# Substitutions in a minibinder against an Arm DNA-binding domain

The starting design is an 88-residue minibinder with three helices and a C-terminal loop. Its target is an Arm DNA-binding domain-containing protein from Enterobacterales.

Target sequence: MKLNARQVETAKPKDKPYKLADGGGMYLEVFPNGTKSWRMKYRIAGKEKRVVFGVYPTITLADARSKRDDAKKLLVNGVDPSAFKGNDSNL

Starting design: SLEEARRNRERIRQLKALYQVARNAEKTAPPELRRRLRAERRAIRRAYEDYLRTGRVPRRRFRRLKRRMMGLIIEAGVFSIEGDEEGQ

Structure prediction before any mutation:
């Protein structure tokens, strides 16, 4: 199920962090302190990893979706979006 | 060899993806960062042109280009690792 801008804006903090999915592994995580963080869960080489796209409202839903598309483009072509150091010893 | 050719195809595939993400990042980058992104995209384009002629992307060249471009993409704020959730 995809989010809309109203759902993102009106999401309220709870006692524990919770997630609102937008598809493709991307979600908004809402923290008890009120922070709303765009994140994407993905798998690479059998490992589950996460990358952060930024904090709402500085990063809007549209911005987060664009970053998801970029991350997916890297992933489908064999680049790990969270690997800043050379973990490609096989190449 | 077949294995060497496969490695070079994979290298160029990764560099092309980085090129495209960097091109997108330039749209919102500050002028100084945009200039650096463009310079690294040109370096990747040169490597791609060499690949079309030779079938090769030497390993040292590939690793350098990938490292430099990943660094710029991160500096541009496209992705970050846990704990770096400040707004741009």
């Amino acid at each position: 199920m995809k989010l809309n801008a109203r759902q993102v804006e009106t999401a309220k903090p709870k006692d524990k962090p919770y997630k609102l999915a937008d598809g493709g592994g991307m979600y908004l995580e809402v923290f008890p302190n009120g922070t709303k963080s765009w994140r994407m869960k993905y798998r690479i080489a059998g490992k589950e990893k996460r990358v952060v796209f930024g904090v709402y409202p500085t990063i809007t839903l549209a911005d987060a979706r664009s970053k998801r598309d970029d991350a997916k483009k890297l992933l489908v072509n064999g680049v790990d979006p969270s690997a800043f150091k050379g973990n490609d010893s096989n190449l | 060899s077949l294995e060497e050719a496969r490695r070079n195809r994979e290298r160029i595939r990764q560099l092309k993806a980085l090129y495209q993400v960097a091109r997108n990042a330039e749209k919102t980058a500050p002028p100084e960062l945009r200039r650096r992104l463009r310079a690294e995209r040109r370096a990747i384009r040169r490597a791609y042109e060499d690949y079309l002629r030779t079938g090769r992307v030497p390993r040292r060249r590939f690793r350098r280009l990938k490292r430099r471009m990943m660094g710029l993409i991160i500096e541009a704020g496209v992705f970050s690792i846990e704990g770096d959730e400040e707004g741009q």

Binder helix 1 lies along the target helix bearing Asp70, Leu74 and Asn77, while helices 1 and 3 both meet target Leu91. The binder's loop runs beside the target strand containing Val52. All structures and binding effects here are predictions from modelled interfaces, not measurements.

Each trial is compared with the parent sequence, the best design so far. Substituted residues are always the binder's.

## Trial 1

Phe79→Asp and Glu85→Leu alter the loop. Phe79 sits among target Val51, Phe53, Asp70, Ala71, Leu74 and Pro81. Glu85 hydrogen-bonds to target Ser37, forms a salt bridge with Arg39 and touches Val52.

The mutant should bind far less avidly than the parent sequence. No reliable pose emerges. Putting a carboxylate in a largely hydrophobic pocket is probably costly, as is losing the salt bridge.

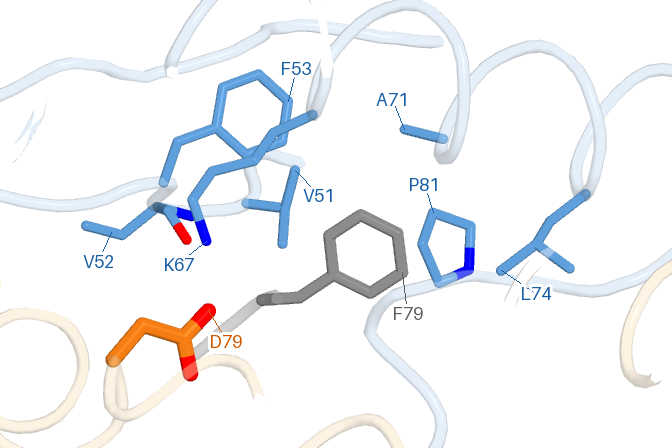
Phe79→Asp, overlaid on the parent's pose near target Val51, Phe53 and Leu74, with the old side chain gray, the new one orange and target residues blue. Throughout, dashed lines are the polar contacts of just the one model drawn; the text goes by what most predictions agree on, which may be fewer bonds.

## Trial 2

Phe79→Asn replaces the same ring, and Ser80→Ala changes a residue whose backbone hydrogen-bonds to that of target Val52.

Set against the parent sequence, the variant has far inferior predicted binding and no dependable placement. Asparagine is neutral, so charge cannot be the explanation here; a small polar group probably substitutes poorly for the ring.

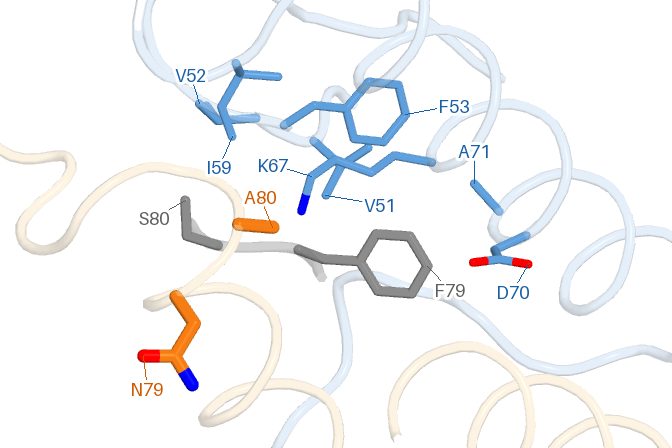
Phe79→Asn and Ser80→Ala, overlaid on the parent's pose near target Val51, Val52 and Phe53.

## Trial 3

The substitutions are Lys16→Met in helix 1, and Ile81→Pro and Glu86→Pro in the loop. Only Ile81 has a steady contact, with target Phe84.

With these in place, the binder is predicted to outperform the parent sequence. Binder Pro81 keeps that contact, Pro86 grazes target Asn33, Thr35 and Val55, and Met16 makes no lasting contact. Binder Glu82 now rests against target Arg50. The prolines may stiffen the loop in a useful shape, though neither is tested alone. All three substitutions carry forward.

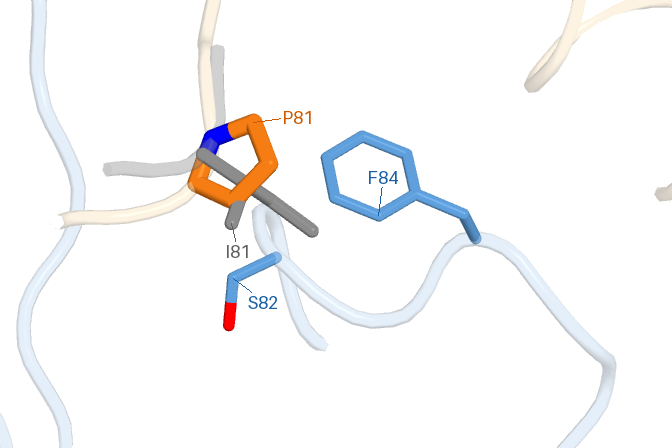
Ile81→Pro with target Ser82 and Phe84.

## Trial 4

Val21→Ile enlarges a helix 1 residue lying against target Asp70 and Leu74. Ser80→Val changes the backbone partner of target Val52.

The pair seems to hurt predicted binding badly. Both positions keep their contacts, and Val80 adds packing against Val52. However, binder Arg13 leaves target Asn77, and binder Gln14 shifts its hydrogen bond from target Gly78 to Asn77. Extra bulk may displace helix 1, but the local contacts do not explain so large a drop.

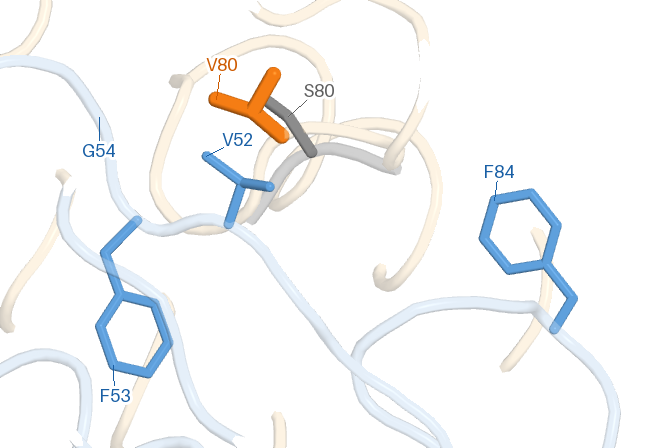
Ser80→Val with target Val52, Phe53, Gly54 and Phe84.

## Trial 5

Arg11→Trp, Ala17→Ile and Phe79→Lys come together. Arg11 touches target Leu91, Ala17 lies against target Leu74 and Asn77, and Phe79 fills its pocket.

Upon these substitutions, the complex is expected to form far less readily, and it has no convincing pose. A positive charge probably suits the pocket no better than a negative one, and the larger helix 1 residues may add crowding.

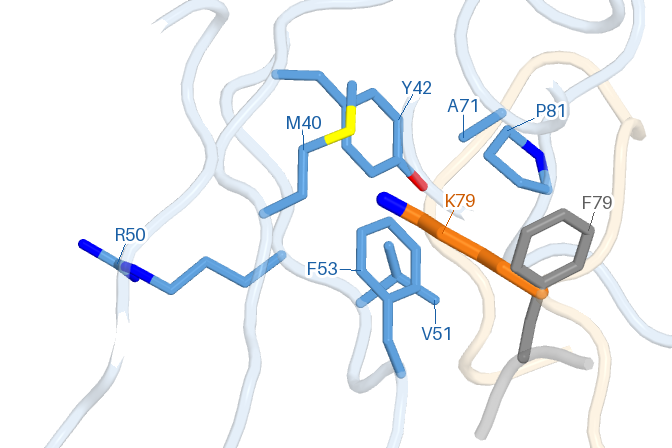
Phe79→Lys, overlaid on the parent's pose near target Met40, Tyr42, Val51 and Phe53.

## Trial 6

Tyr48→Arg changes a helix 2 residue with no steady target contact. Ile74→Arg changes a helix 3 residue that leans on target Phe84.

The mutant should bind more avidly than the parent sequence. Arg48 stays out of the interface, Arg74 retains Phe84, and binder Met70 gains target Val79 and Ala83. Arginine's long chain and flat charged tip can suit an aromatic ring, although either substitution could be responsible. Both are kept.

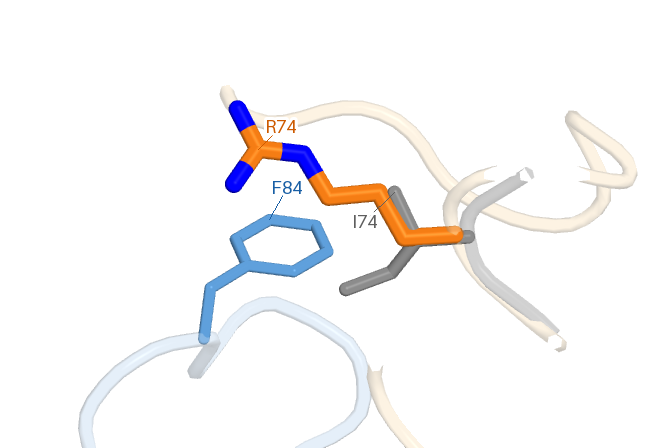
Ile74→Arg beside target Phe84.

## Trial 7

The loop receives Phe79→Val, Glu82→Trp and Glu85→Leu. Phe79 occupies the pocket, Glu82 forms salt bridges with target Arg39 and Arg50, and Glu85 only brushes Arg39 in this parent.

The variant's modelled binding proves far inferior to the parent's, with no trustworthy pose. Valine is hydrophobic but probably too short for the pocket, and the target arginines also lose both acidic partners.

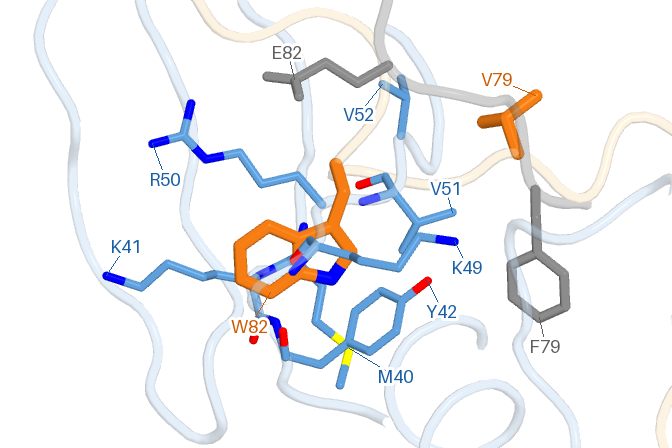
Phe79→Val and Glu82→Trp, overlaid on the parent's pose near target Lys41, Arg50, Val51 and Val52.

## Trial 8

Phe62→Arg and Arg63→Ala alter helix 3, where Phe62 packs against target Leu91 and Arg63 grazes target Asp88.

With both in place, the binder is predicted to underperform the parent sequence by a wide margin. Neither new residue holds a contact, and binder Glu10 and Arg11 lose Leu91 too. The ring may organize the cradle around that leucine.

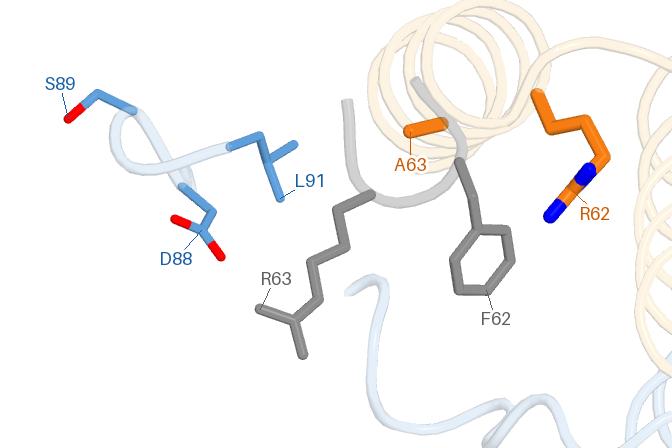
Phe62→Arg and Arg63→Ala with target Asp88, Ser89 and Leu91.

## Trial 9

Gln20→Asn shortens a helix 1 residue resting on target Lys73. Gly87→Gln adds a side chain where the loop skims target Phe31 and Asn33.

The change seems to hurt greatly in the prediction. Neither new residue engages the target steadily. Binder Glu10 and Arg11 let go of target Leu91, and binder Gln14 loses its hydrogen bond to target Gly78. Why these distant contacts suffer is unclear.

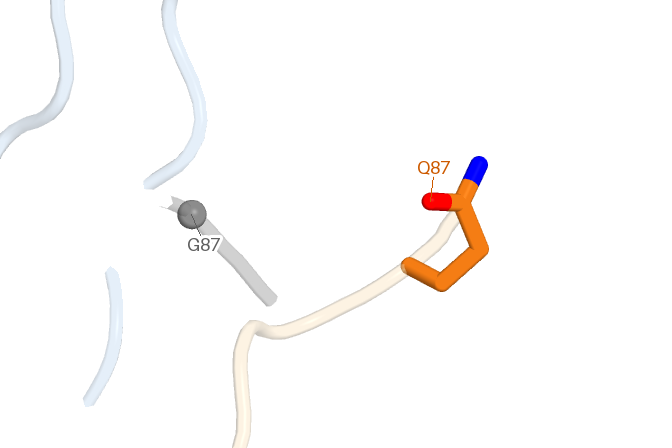
Gly87→Gln, with the old binder overlaid on the new pose and no target residue near enough to draw.

## Trial 10

Asn24→Lys replaces a helix 1 residue that hydrogen-bonds to target Asp70. Ile73→Phe changes a helix 3 residue without a steady contact.

Upon these substitutions, the complex is expected to form more readily. Lys24 packs against Asp70, forms a salt bridge with it, and hydrogen-bonds to the side chain and backbone of target Ser66. Phe73 just reaches target Leu74. Lysine's length and charge offer a plausible explanation, though its effect is not isolated. Both substitutions join the parent sequence.

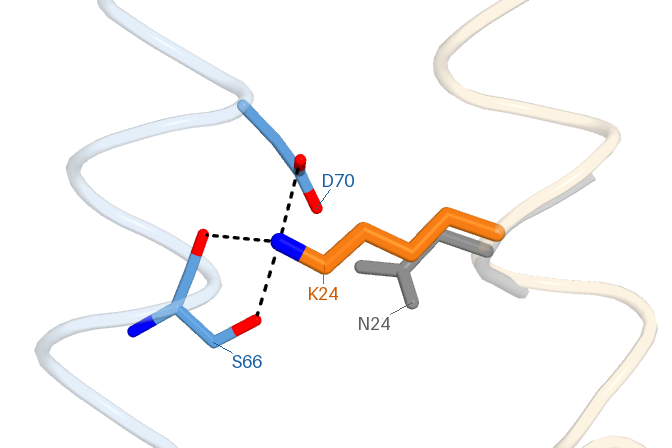
Asn24→Lys with target Ser66 and Asp70.

## Trial 11

Gln20→Asn is paired with Gly87→Ala. Gln20 now only brushes target Lys73, and Gly87 skims target Phe31, Asn33 and Thr35.

The mutant should bind about as well as the parent sequence, which is retained. Neither new residue makes a steady contact, so those light touches look dispensable. The drop in trial 9 may reflect the larger Gln87 or the different parent.

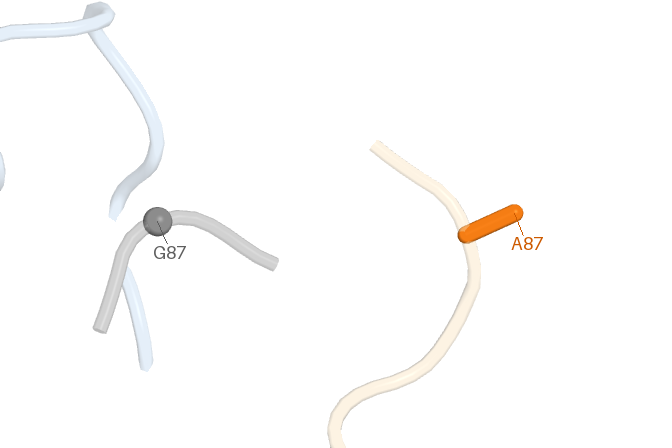
Gly87→Ala, with the old binder overlaid on the new pose and no target residue within drawing range.

## Trial 12

Arg11→Ala, Phe79→Glu and Gly87→Thr are combined. Arg11 contacts target Leu91, Phe79's pocket now includes target Phe84, and Gly87 lightly touches the target.

Against the parent sequence, the variant's predicted binding is far inferior, and no credible pose is found. A charge in place of the ring is again the likeliest cause, possibly compounded by losing Arg11.

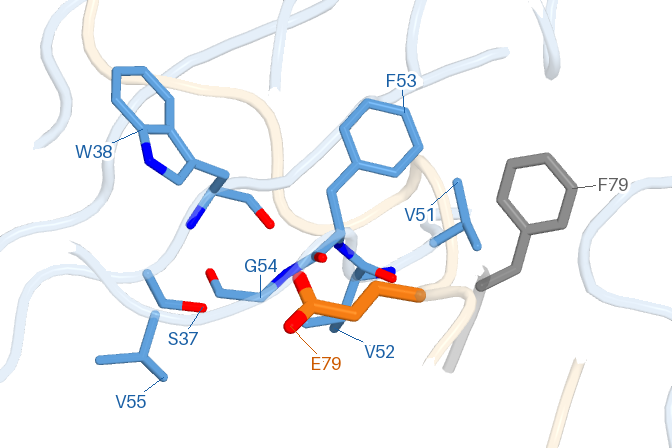
Phe79→Glu, overlaid on the parent's pose near target Trp38, Val51, Val52 and Phe53.

## Trial 13

Lys24→Ala, Glu82→Tyr and Pro86→Arg all alter charge. Lys24 bonds to target Ser66 and Asp70, Glu82 pairs with target Arg39 and lies against Arg50, and Pro86 grazes target Thr35 and Val55.

With these in place, the binder is expected to fall far short of the parent sequence. Ala24 hardly reaches Asp70, Tyr82 touches both arginines without a salt bridge, and Arg86 puts positive charge near Arg39. Lost attraction and added repulsion probably combine.

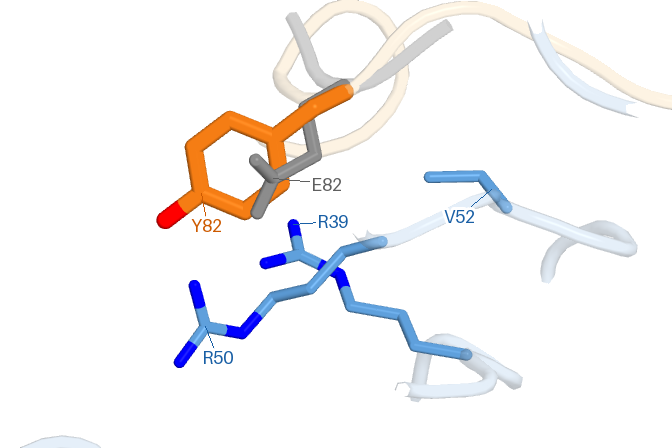
Glu82→Tyr with target Arg39, Arg50 and Val52.

## Trial 14

Ala17→Ser alters a contact with target Asn77, and Ser80→Tyr puts a ring on the residue paired with target Val52.

The change appears very damaging to predicted binding, leaving no reliable pose. Tyrosine may obstruct the backbone pairing. Alanine, valine and tyrosine at position 80 all occur in much poorer designs, so serine itself may matter, though each came with another substitution.

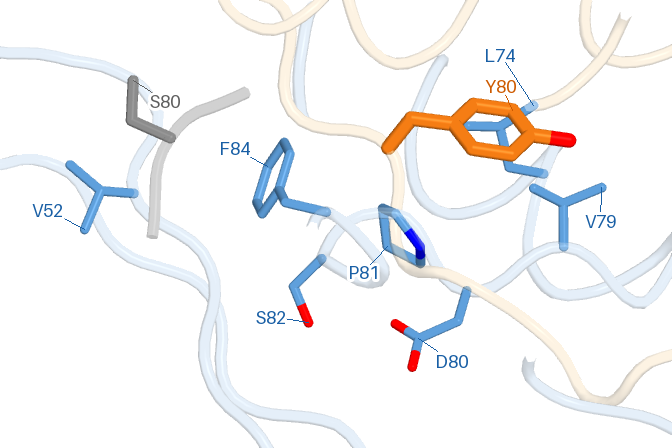
Ser80→Tyr, overlaid on the parent's pose near target Val52, Leu74, Pro81 and Phe84.

## Trial 15

The substitutions are Arg59→Tyr, Phe79→Leu and Glu85→Asp. Arg59 touches target Leu91 and hydrogen-bonds to its backbone, and Phe79 fills the pocket. Glu85 bonds to target Ser37 and Arg39 and lies over Val52 and Val55.

Upon these changes, the complex is predicted to form less readily. Tyr59 keeps the packing but loses the hydrogen bond, while Asp85 keeps its polar bonds but loses the valines. Leu79 holds target Val51, Phe53 and Pro81 but misses Asp70, Ala71, Leu74 and Phe84. Leucine apparently fills enough of the pocket to preserve a pose.

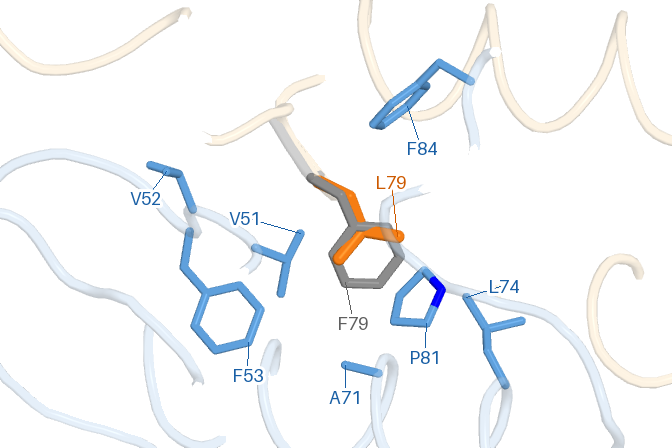
Phe79→Leu with target Val51, Phe53, Ala71, Leu74, Pro81 and Phe84.

## Trial 16

Gln14→Phe replaces a residue that hydrogen-bonds to the backbone of target Gly78 and touches Val79. Glu82→Met replaces a partner of target Arg39 and Arg50.

The mutant should bind far less avidly than the parent sequence, and its placement is uncertain. Neither new side chain can reproduce its predecessor's polar bond, which probably weakens both helix and loop attachment.

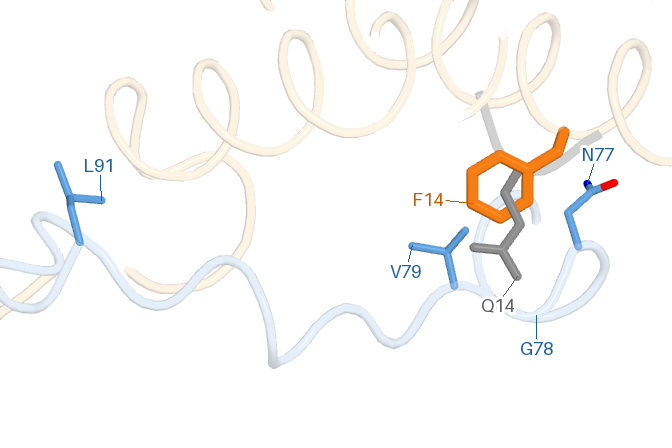
Gln14→Phe with target Asn77, Gly78, Val79 and Leu91.

## Trial 17

Arg59→Leu changes a residue bonded to target Leu91, and Glu82→Arg reverses the charge facing target Arg39 and Arg50.

Compared with the parent sequence, the variant has inferior predicted binding. Neither new residue holds a contact. Binder Phe79 also loses target Val51 and Phe53, and binder Ser80 loses its backbone pairing. Repulsion may peel the loop from the strand.

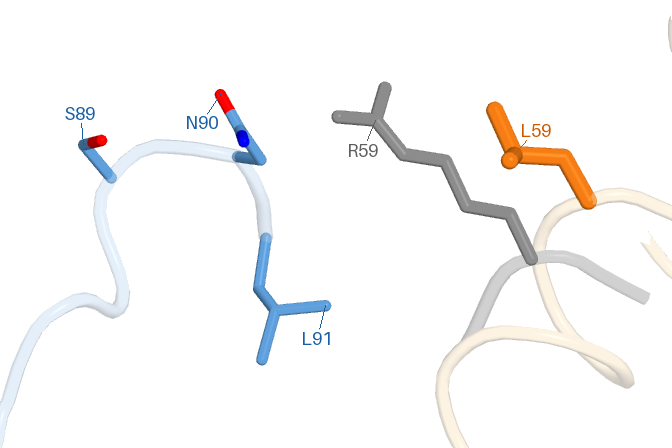
Arg59→Leu with target Ser89, Asn90 and Leu91.

## The final design

The best design comes from trial 10 and carries Lys16→Met, Asn24→Lys, Tyr48→Arg, Ile73→Phe, Ile74→Arg, Ile81→Pro and Glu86→Pro. It is predicted to bind far better than the starting design, with a confidently modelled interface.

Final sequence: SLEEARRNRERIRQLMALYQVARKAEKTAPPELRRRLRAERRAIRRAREDYLRTGRVPRRRFRRLKRRMMGLFREAGVFSPEGDEPGQ

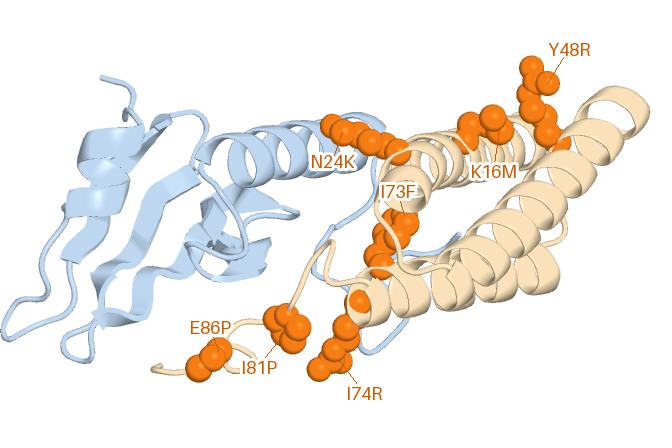
The final complex, with the target pale blue, the binder pale orange and side chains that differ from the start as orange spheres.

## What the target wants

The predictions most consistently favor a large hydrophobic side chain, here phenylalanine, at binder position 79, between target Val51, Phe53, Ala71, Leu74 and Pro81. Around it they favor Ser80 paired with the target strand, glutamates at 82 and 85 facing target Arg39, and prolines at 81 and 86.

On the binder's helices, they favor Gln14 bonded to target Gly78, compact residues at 17 and 21, and Lys24 reaching target Ser66 and Asp70. Binder Arg11, Arg59 and Phe62 cradle target Leu91, and Arg74 meets target Phe84.

They disfavor small, polar or charged residues at binder position 79, bulk at 80, loss of the acid at 82 and positive charge near target Arg39. Because every trial combines substitutions, these preferences for individual positions remain inferences.